The target is eukaryotic translation initiation factor 5A from green plants (Viridiplantae).

Target sequence: MSDEEHHFESKADAGASKTFPQQAGTIRKNGYIVIKGRPCKVVEVSTSKTGKHGHAKCHFVAIDIFTAKKLEDIVPSSHNCDVPHVNRTDYQLIDISEDGFVSLLTENGSTKDDLRLPTDENMLKQIKDGFAEGKDLVVSVMSAMGEEQICGLKDIGTK

Starting minibinder sequence: MSPYERAQIKLAQYIAAYAPTLKRFRDYLEQGGDDPAIIRWFREELAGLRQEIHFWKVEVRRLAQ

Predicted structure:
Amino acid sequence: MSDEEHHFESKADAGASKTFPQQAGTIRKNGYIVIKGRPCKVVEVSTSKTGKHGHAKCHFVAIDIFTAKKLEDIVPSSHNCDVPHVNRTDYQLIDISEDGFVSLLTENGSTKDDLRLPTDENMLKQIKDGFAEGKDLVVSVMSAMGEEQICGLKDIGTK
Amino acid sequence: MSPYERAQIKLAQYIAAYAPTLKRFRDYLEQGGDDPAIIRWFREELAGLRQEIHFWKVEVRRLAQ
Repeated sequence: MSDEEHHFESKADAGASKTFPQQAGTIRKNGYIVIKGRPCKVVEVSTSKTGKHGHAKCHFVAIDIFTAKKLEDIVPSSHNCDVPHVNRTDYQLIDISEDGFVSLLTENGSTKDDLRLPTDENMLKQIKDGFAEGKDLVVSVMSAMGEEQICGLKDIGTK
Repeated sequence: MSPYERAQIKLAQYIAAYAPTLKRFRDYLEQGGDDPAIIRWFREELAGLRQEIHFWKVEVRRLAQ
């Protein structure tokens, strides 16, 4: 149950790790991995050996969860990779500013005003059109490694 | 009070009204409510609150200059 935008301002949270280690050989398709400092979602994993006595290596093909760029890495299967903590939080959309920022209602009744409309053309259109039609929209916000982005949308009034 | 302070109070008042109205609408739907007139009433009420929030956010920014 992770519903806190202020998820502990304690001293312990000041040192909380953005990632955790996991052995490369255990990382599966649809899991997460850090490649070149970027939080990525794995879309393909293959394993191969090099040479006659080679050690197994994992070839990851992954997509940066924020930029959508493809990244690849090759890691010995016995080595640890960094895996990002990835969180999703839902908020009610209450305003869209002319400069492209949104205002989101948090669970504690305050507003979160620091996110921009998404750059994905389909999602951008759905948000702008739905908001203009007066729909009551909930956006999902993905966060990882100090970055946040709107990643999903639904209308609560369609039921 | 100053116009800036009045605008901040108005903004805060409309935000404070939005959350409980939204909760009542969500509760109605979760309990199986499906009366089109009641759904339209909630949607119109929430839309009006969003319009007021937008207006007063613009006014606060303008008056802060």

Every structure and effect on binding described here is a computed prediction, presumably a reasonable guess but not a measurement.

## Leu22Val + Leu46Val

Leu22Val + Leu46Val ranks far worse than the starting design, which serves as the first baseline. Binder Leu22, in helix 1, rests against target Gln92, while Leu46, in helix 2, grazes target Asp136. With two valines, the binder cannot be placed reliably on the target. Valine is shorter and less suited to helices, so packing or the fold may suffer, though neither substitution can be singled out.

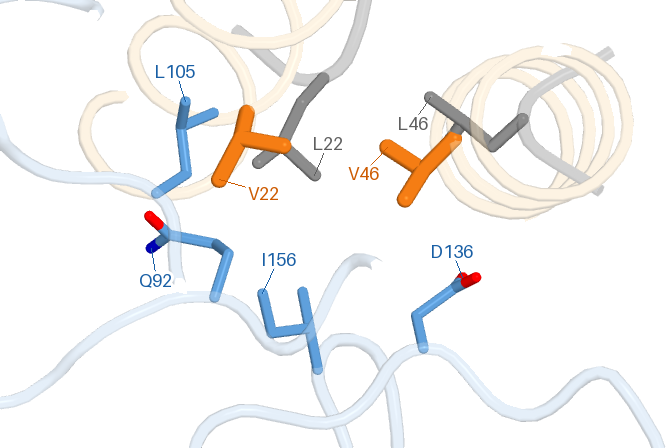
Leu22Val + Leu46Val, with old side chains in gray, new ones in orange, and target Gln92, Leu105, Asp136 and Ile156 in blue. The close-ups each come from a single predicted structure, whose polar contacts are dashed; a bond that most other predictions lack is treated as absent in the text.

## Arg43Leu

Arg43Leu, in helix 2, is expected to reduce affinity. The arginine forms a salt bridge with target Asp155 and a hydrogen bond to the backbone of Gly157. Leucine can form neither and only brushes target Gly134, Asp136 and Gly157, suggesting that this acidic patch prefers a positive partner.

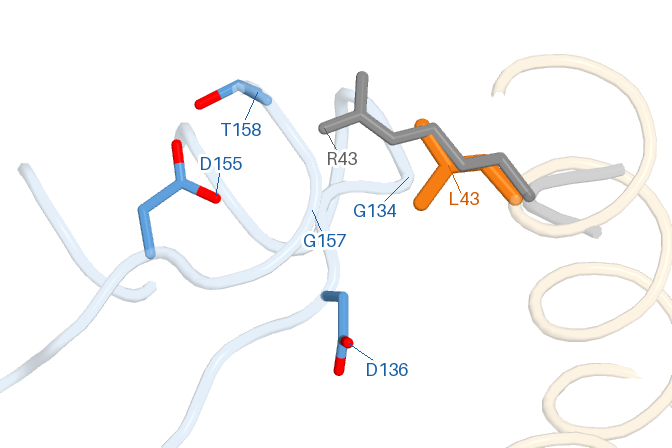
Arg43Leu with target Gly134, Asp136, Asp155 and Gly157.

## Lys57Tyr

The Lys57Tyr mutant is predicted to bind much more weakly. In the baseline, this helix 2 lysine lies against target Asp95, hydrogen-bonds to Ser103 and pairs with Asp113. The mutant has no dependable binding orientation, plausibly because a bulky, neutral ring cannot replace a flexible, positive side chain near two aspartates.

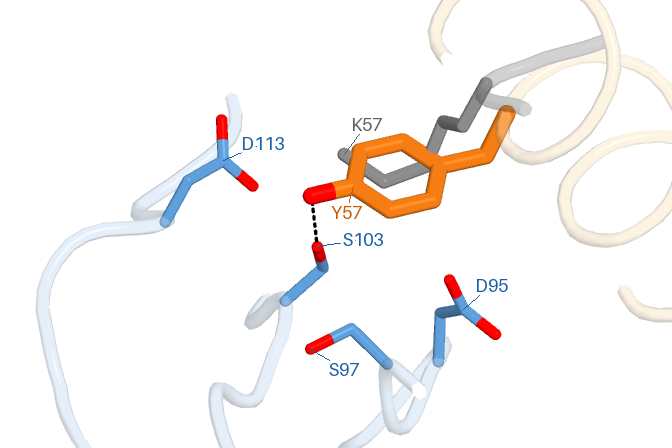
Lys57Tyr with target Asp95, Ser97, Ser103 and Asp113.

## Arg26Met + Arg61Gly

Arg26Met + Arg61Gly ranks about level with the baseline and is not kept. In helix 1, Arg26 hydrogen-bonds to target Gln92 and leans on Ile156, whereas methionine only skims Ile156. In helix 2, Gly61 gives up a salt bridge to target Asp99. Meanwhile, binder Phe25 gains contact with target Ile156, and binder Arg43 pairs with target Asp136. These gains may offset the losses, or the two replaced arginines may contribute little.

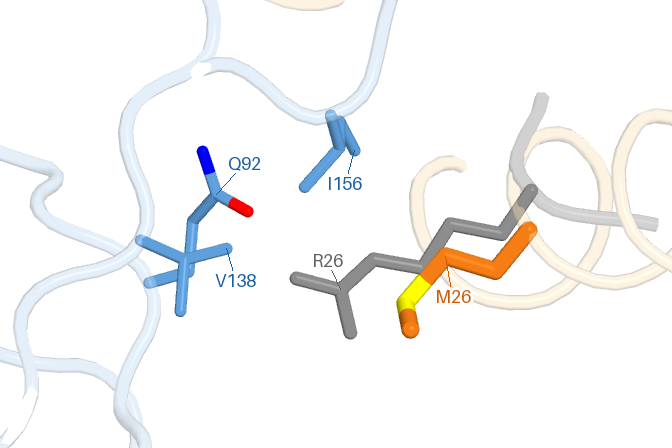
Arg26Met with target Gln92, Val138 and Ile156.

## Ala47Phe

Ala47Phe is expected to enhance affinity and becomes the baseline. Neither residue at this helix 2 position touches the target consistently in this comparison. Elsewhere, binder Phe25 settles against target Ile156, and binder Arg43 adds a salt bridge to target Asp136. The ring may help seat the helices, but the previous mutant gains the same contacts without improving, so they are an incomplete explanation.

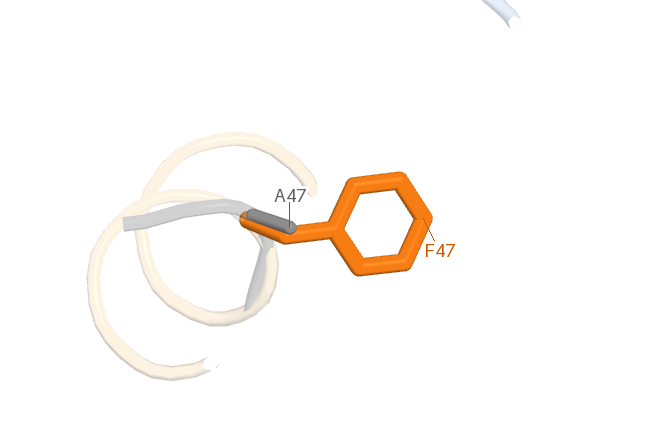
Ala47Phe, with no target residue near enough to show.

## Arg26Lys + Glu52Gln

With Arg26Lys + Glu52Gln, the design is predicted to bind more tightly, and both substitutions join Phe47 in the baseline. Lys26 loses the hydrogen bond to target Gln92 but stays against Ile156, which binder Leu29 now also meets. Binder Arg50 gains a hydrogen bond to the backbone of target Lys135. Position 52, in helix 2, has no lasting target contact before or after. The smaller lysine may permit a closer fit, although this mutant cannot separate the two substitutions.

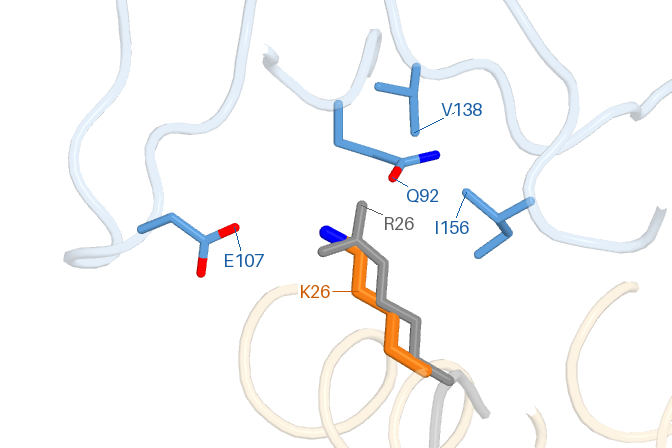
Arg26Lys with target Gln92, Glu107, Val138 and Ile156.

## Lys10Glu

Lys10Glu ranks worse than the new baseline. Neither side chain at this helix 1 site engages the target, so contacts do not explain the result. Reversing the charge might lessen the overall attraction to an aspartate-rich surface.

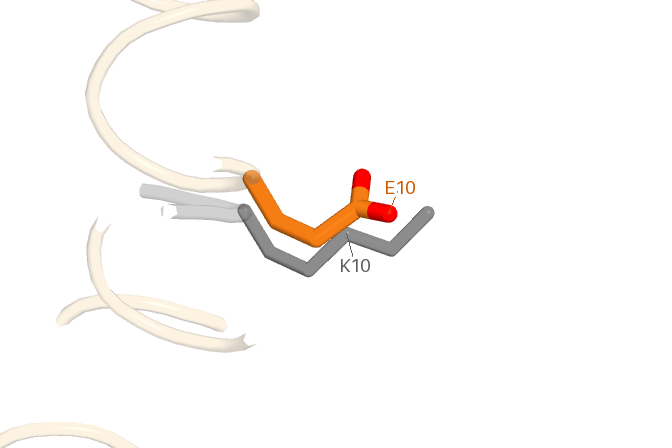
Lys10Glu, with no target residue close enough to draw.

## Arg24Gln + Lys26Arg

Weaker binding is predicted for Arg24Gln + Lys26Arg, both in helix 1. Position 24 makes no stable target contact with either residue. Arg26 regains its hydrogen bond to target Gln92 and still touches Ile156, but binder Arg50 loses its bond to the backbone of target Lys135. That may be a poor trade, though Gln24 could also contribute.

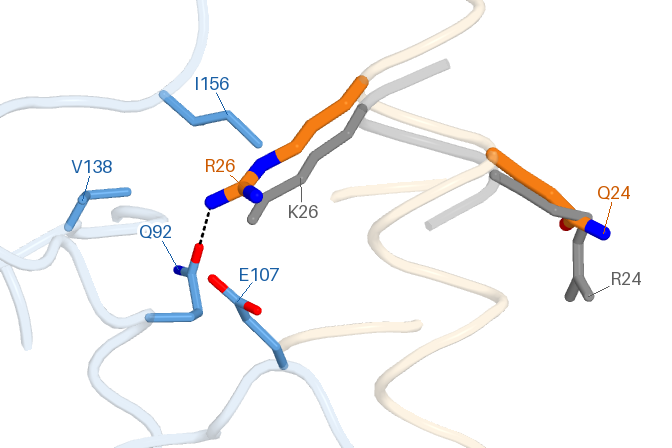
Arg24Gln + Lys26Arg with target Gln92, Glu107, Val138 and Ile156.

## Tyr4Leu + Gln13Gly

Tyr4Leu + Gln13Gly leaves predicted affinity essentially unchanged, and the baseline stands. Both helix 1 positions lack persistent target contacts before and after, which probably explains the tolerance, even though glycine tends to loosen helices.

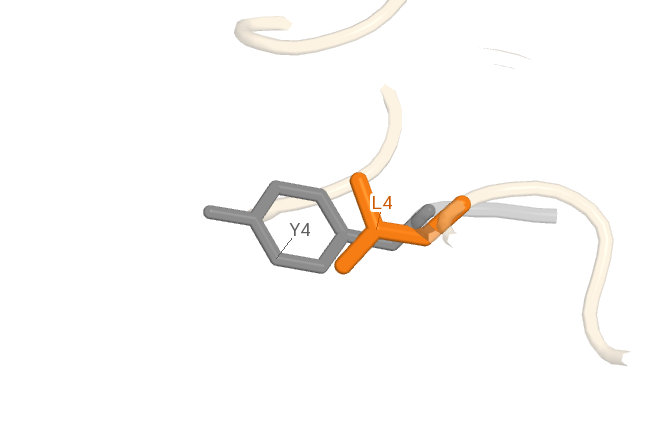
Tyr4Leu, with no target residue within drawing range.

## Asp27Ala

Asp27Ala ranks about the same as the baseline and is not carried forward. Neither residue at this helix 1 position holds a target contact. Removing a negative charge is evidently not always helpful, even against an acidic site.

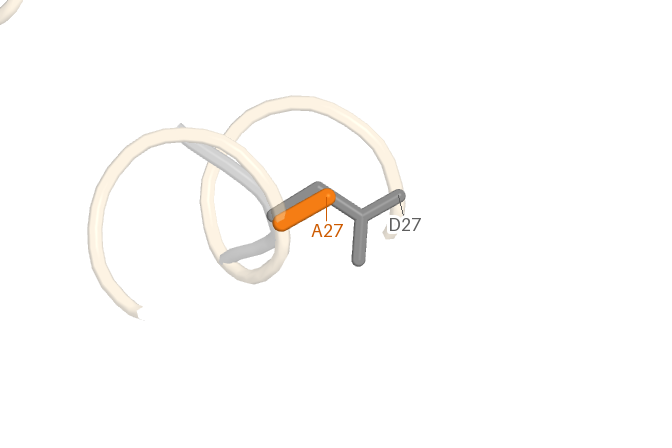
Asp27Ala, with no target residue near enough to appear.

## Arg43Tyr

Arg43Tyr is expected to reduce affinity sharply. Baseline Arg43 forms salt bridges with target Asp136 and Asp155, while tyrosine merely rests on Asp136. Binder Ala19 gains contact with target Leu105, but binder Leu29 leaves target Ile156, and binder Arg50 loses its bond to the target's Lys135 backbone. As with leucine, neutral bulk appears to be a poor replacement for the charge.

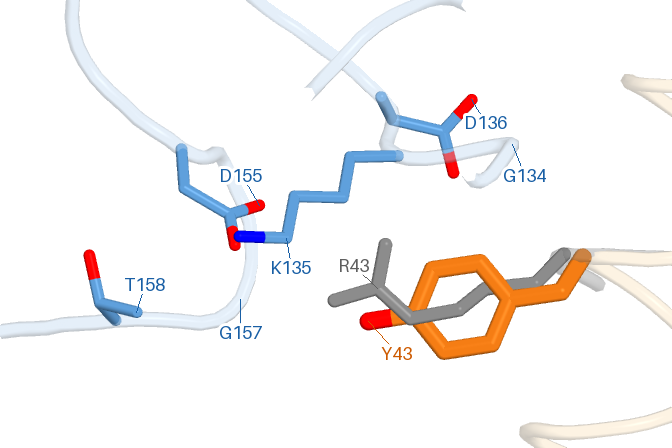
Arg43Tyr with target residues including Lys135, Asp136, Asp155 and Gly157.

## Lys26Arg + Phe47Val

The Lys26Arg + Phe47Val mutant ranks worse. In the current baseline, Phe47 lies against target Gly134, and valine keeps that contact. Arg26 again bonds to target Gln92, while binder Leu29 loses target Ile156 and binder Arg43 loses its salt bridge to target Asp155. These losses may explain the decline, but either substitution could cause them.

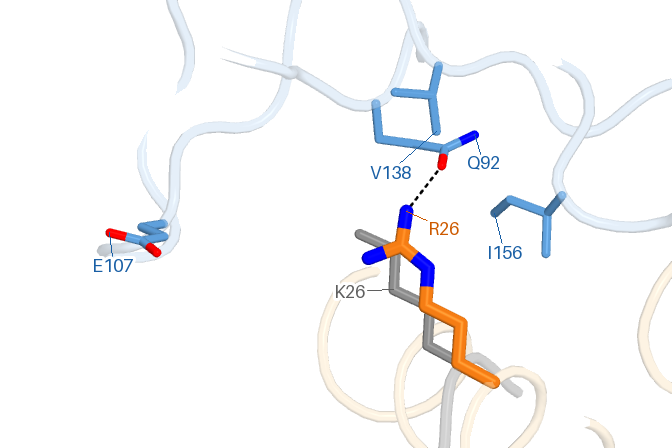
Lys26Arg with target Gln92, Glu107, Val138 and Ile156.

## Gln31Arg + Arg50Pro

For Gln31Arg + Arg50Pro, the prediction is much weaker binding. Gln31, in helix 1, has no regular target partner. Arg50, in helix 2, packs against target Ile94 and Phe131, hydrogen-bonds to the backbones of Gly134 and Lys135, and pairs with Asp136. No reliable placement emerges for the mutant. Proline is the likelier cause, since it removes the arginine's reach and charge and can break the helix, but it is not tested alone.

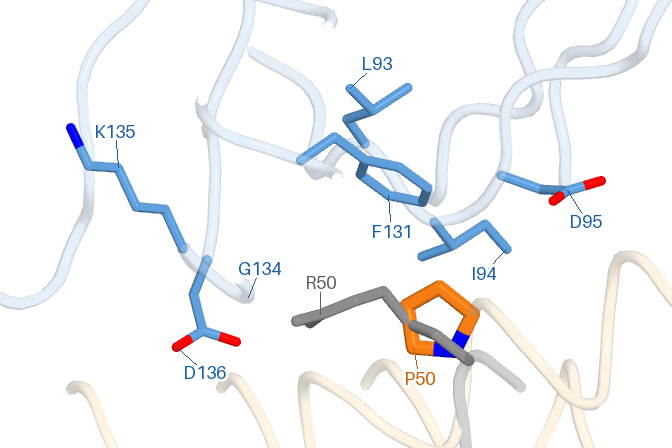
Arg50Pro overlaid on the baseline pose, with target residues including Ile94, Phe131, Gly134, Lys135 and Asp136.

## Ile15Met + Arg61Lys

Ile15Met + Arg61Lys ranks far worse. Ile15, in helix 1, sits against target Thr111, and Arg61 by now only grazes target Ser97 and Asp99. The mutant docks differently, with neither new residue holding a contact. Since an earlier mutant tolerates glycine at 61, losing the branched isoleucine is the more plausible cause, though this remains an inference.

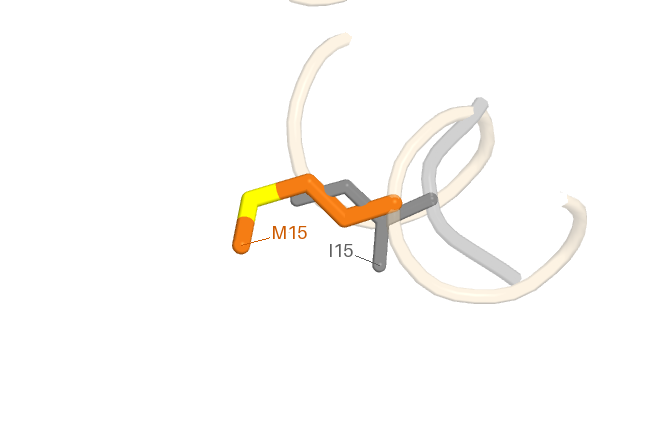
Ile15Met, with the baseline binder overlaid on the mutant's pose and no target residue close enough to draw.

## Ala16Gln + Phe47Leu

Little change in affinity is expected from Ala16Gln + Phe47Leu, so the baseline is retained. Position 16, in helix 1, makes no sustained target contact either way. Leu47 touches target Gly134 more lightly than phenylalanine does, suggesting that a large hydrophobic residue can serve here without being aromatic.

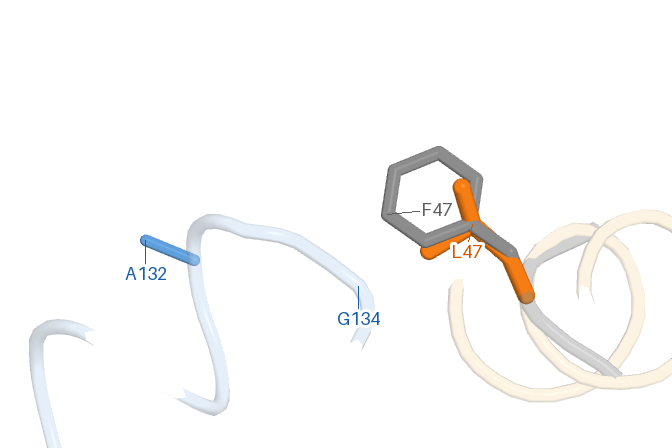
Phe47Leu with target Ala132 and Gly134.

## Lys26Arg

On its own, Lys26Arg is predicted to bind more weakly. Arginine trades the lysine's packing against target Ile156 for a hydrogen bond to Gln92. Binder Leu29 also loses target Ile156, and binder Arg50 loses its bond to the target's Lys135 backbone. This isolates a preference for lysine over arginine. Every return to arginine restores the Gln92 bond but costs contacts elsewhere, suggesting a poorer overall fit.

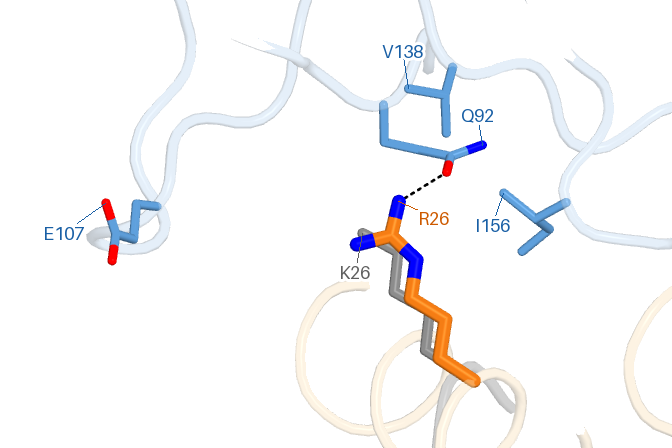
Lys26Arg beside target Gln92, Glu107, Val138 and Ile156.

## The resulting design and what the predictions favor

The best design carries Arg26Lys + Ala47Phe + Glu52Gln and ranks far better than the start.

Final sequence: MSPYERAQIKLAQYIAAYAPTLKRFKDYLEQGGDDPAIIRWFREELFGLRQQIHFWKVEVRRLAQ

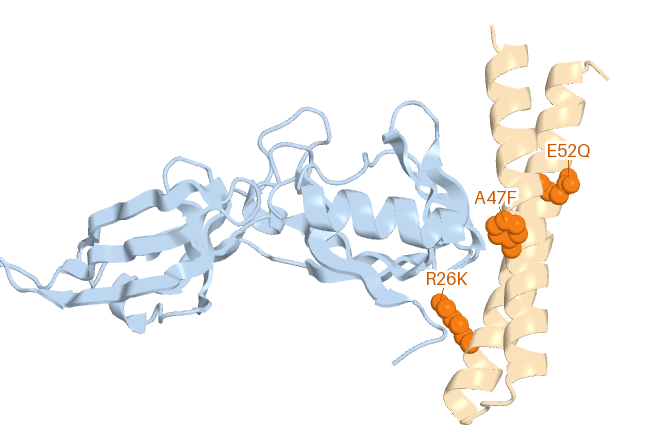
The whole final complex, with the target in pale blue, the binder in pale orange, and binder Lys26, Phe47 and Gln52 as orange spheres.

Along helix 2, the predictions favor long, positive side chains facing the target's aspartates: Arg43 for Asp136 and Asp155, Arg50 for Asp136 and the nearby backbone, and Lys57 for Asp113. Single substitutions support Arg43 and Lys57, while the case for Arg50 rests on its contacts and a double mutant. Binder His54 hydrogen-bonds to target Asp95 but is never varied. At binder position 47, beside target Gly134, phenylalanine is preferred to alanine, and leucine appears acceptable.

Along helix 1, the predictions favor mostly hydrophobic packing. Binder Ile15 meets target Thr111, Tyr18 meets target Ile94 and Leu105, and Leu22 meets target Gln92. Binder Phe25, Lys26 and Leu29 gather around target Ile156.

The predictions argue against neutral, bulky replacements at binder positions 43 and 57, arginine at 26 and glutamate at 10. With less certain attribution, they also disfavor proline at 50, methionine at 15, and valines at 22 and 46 together. Binder positions 4, 13, 16 and 27 tolerate the substitutions tried, and Gln52 has no demonstrated benefit of its own.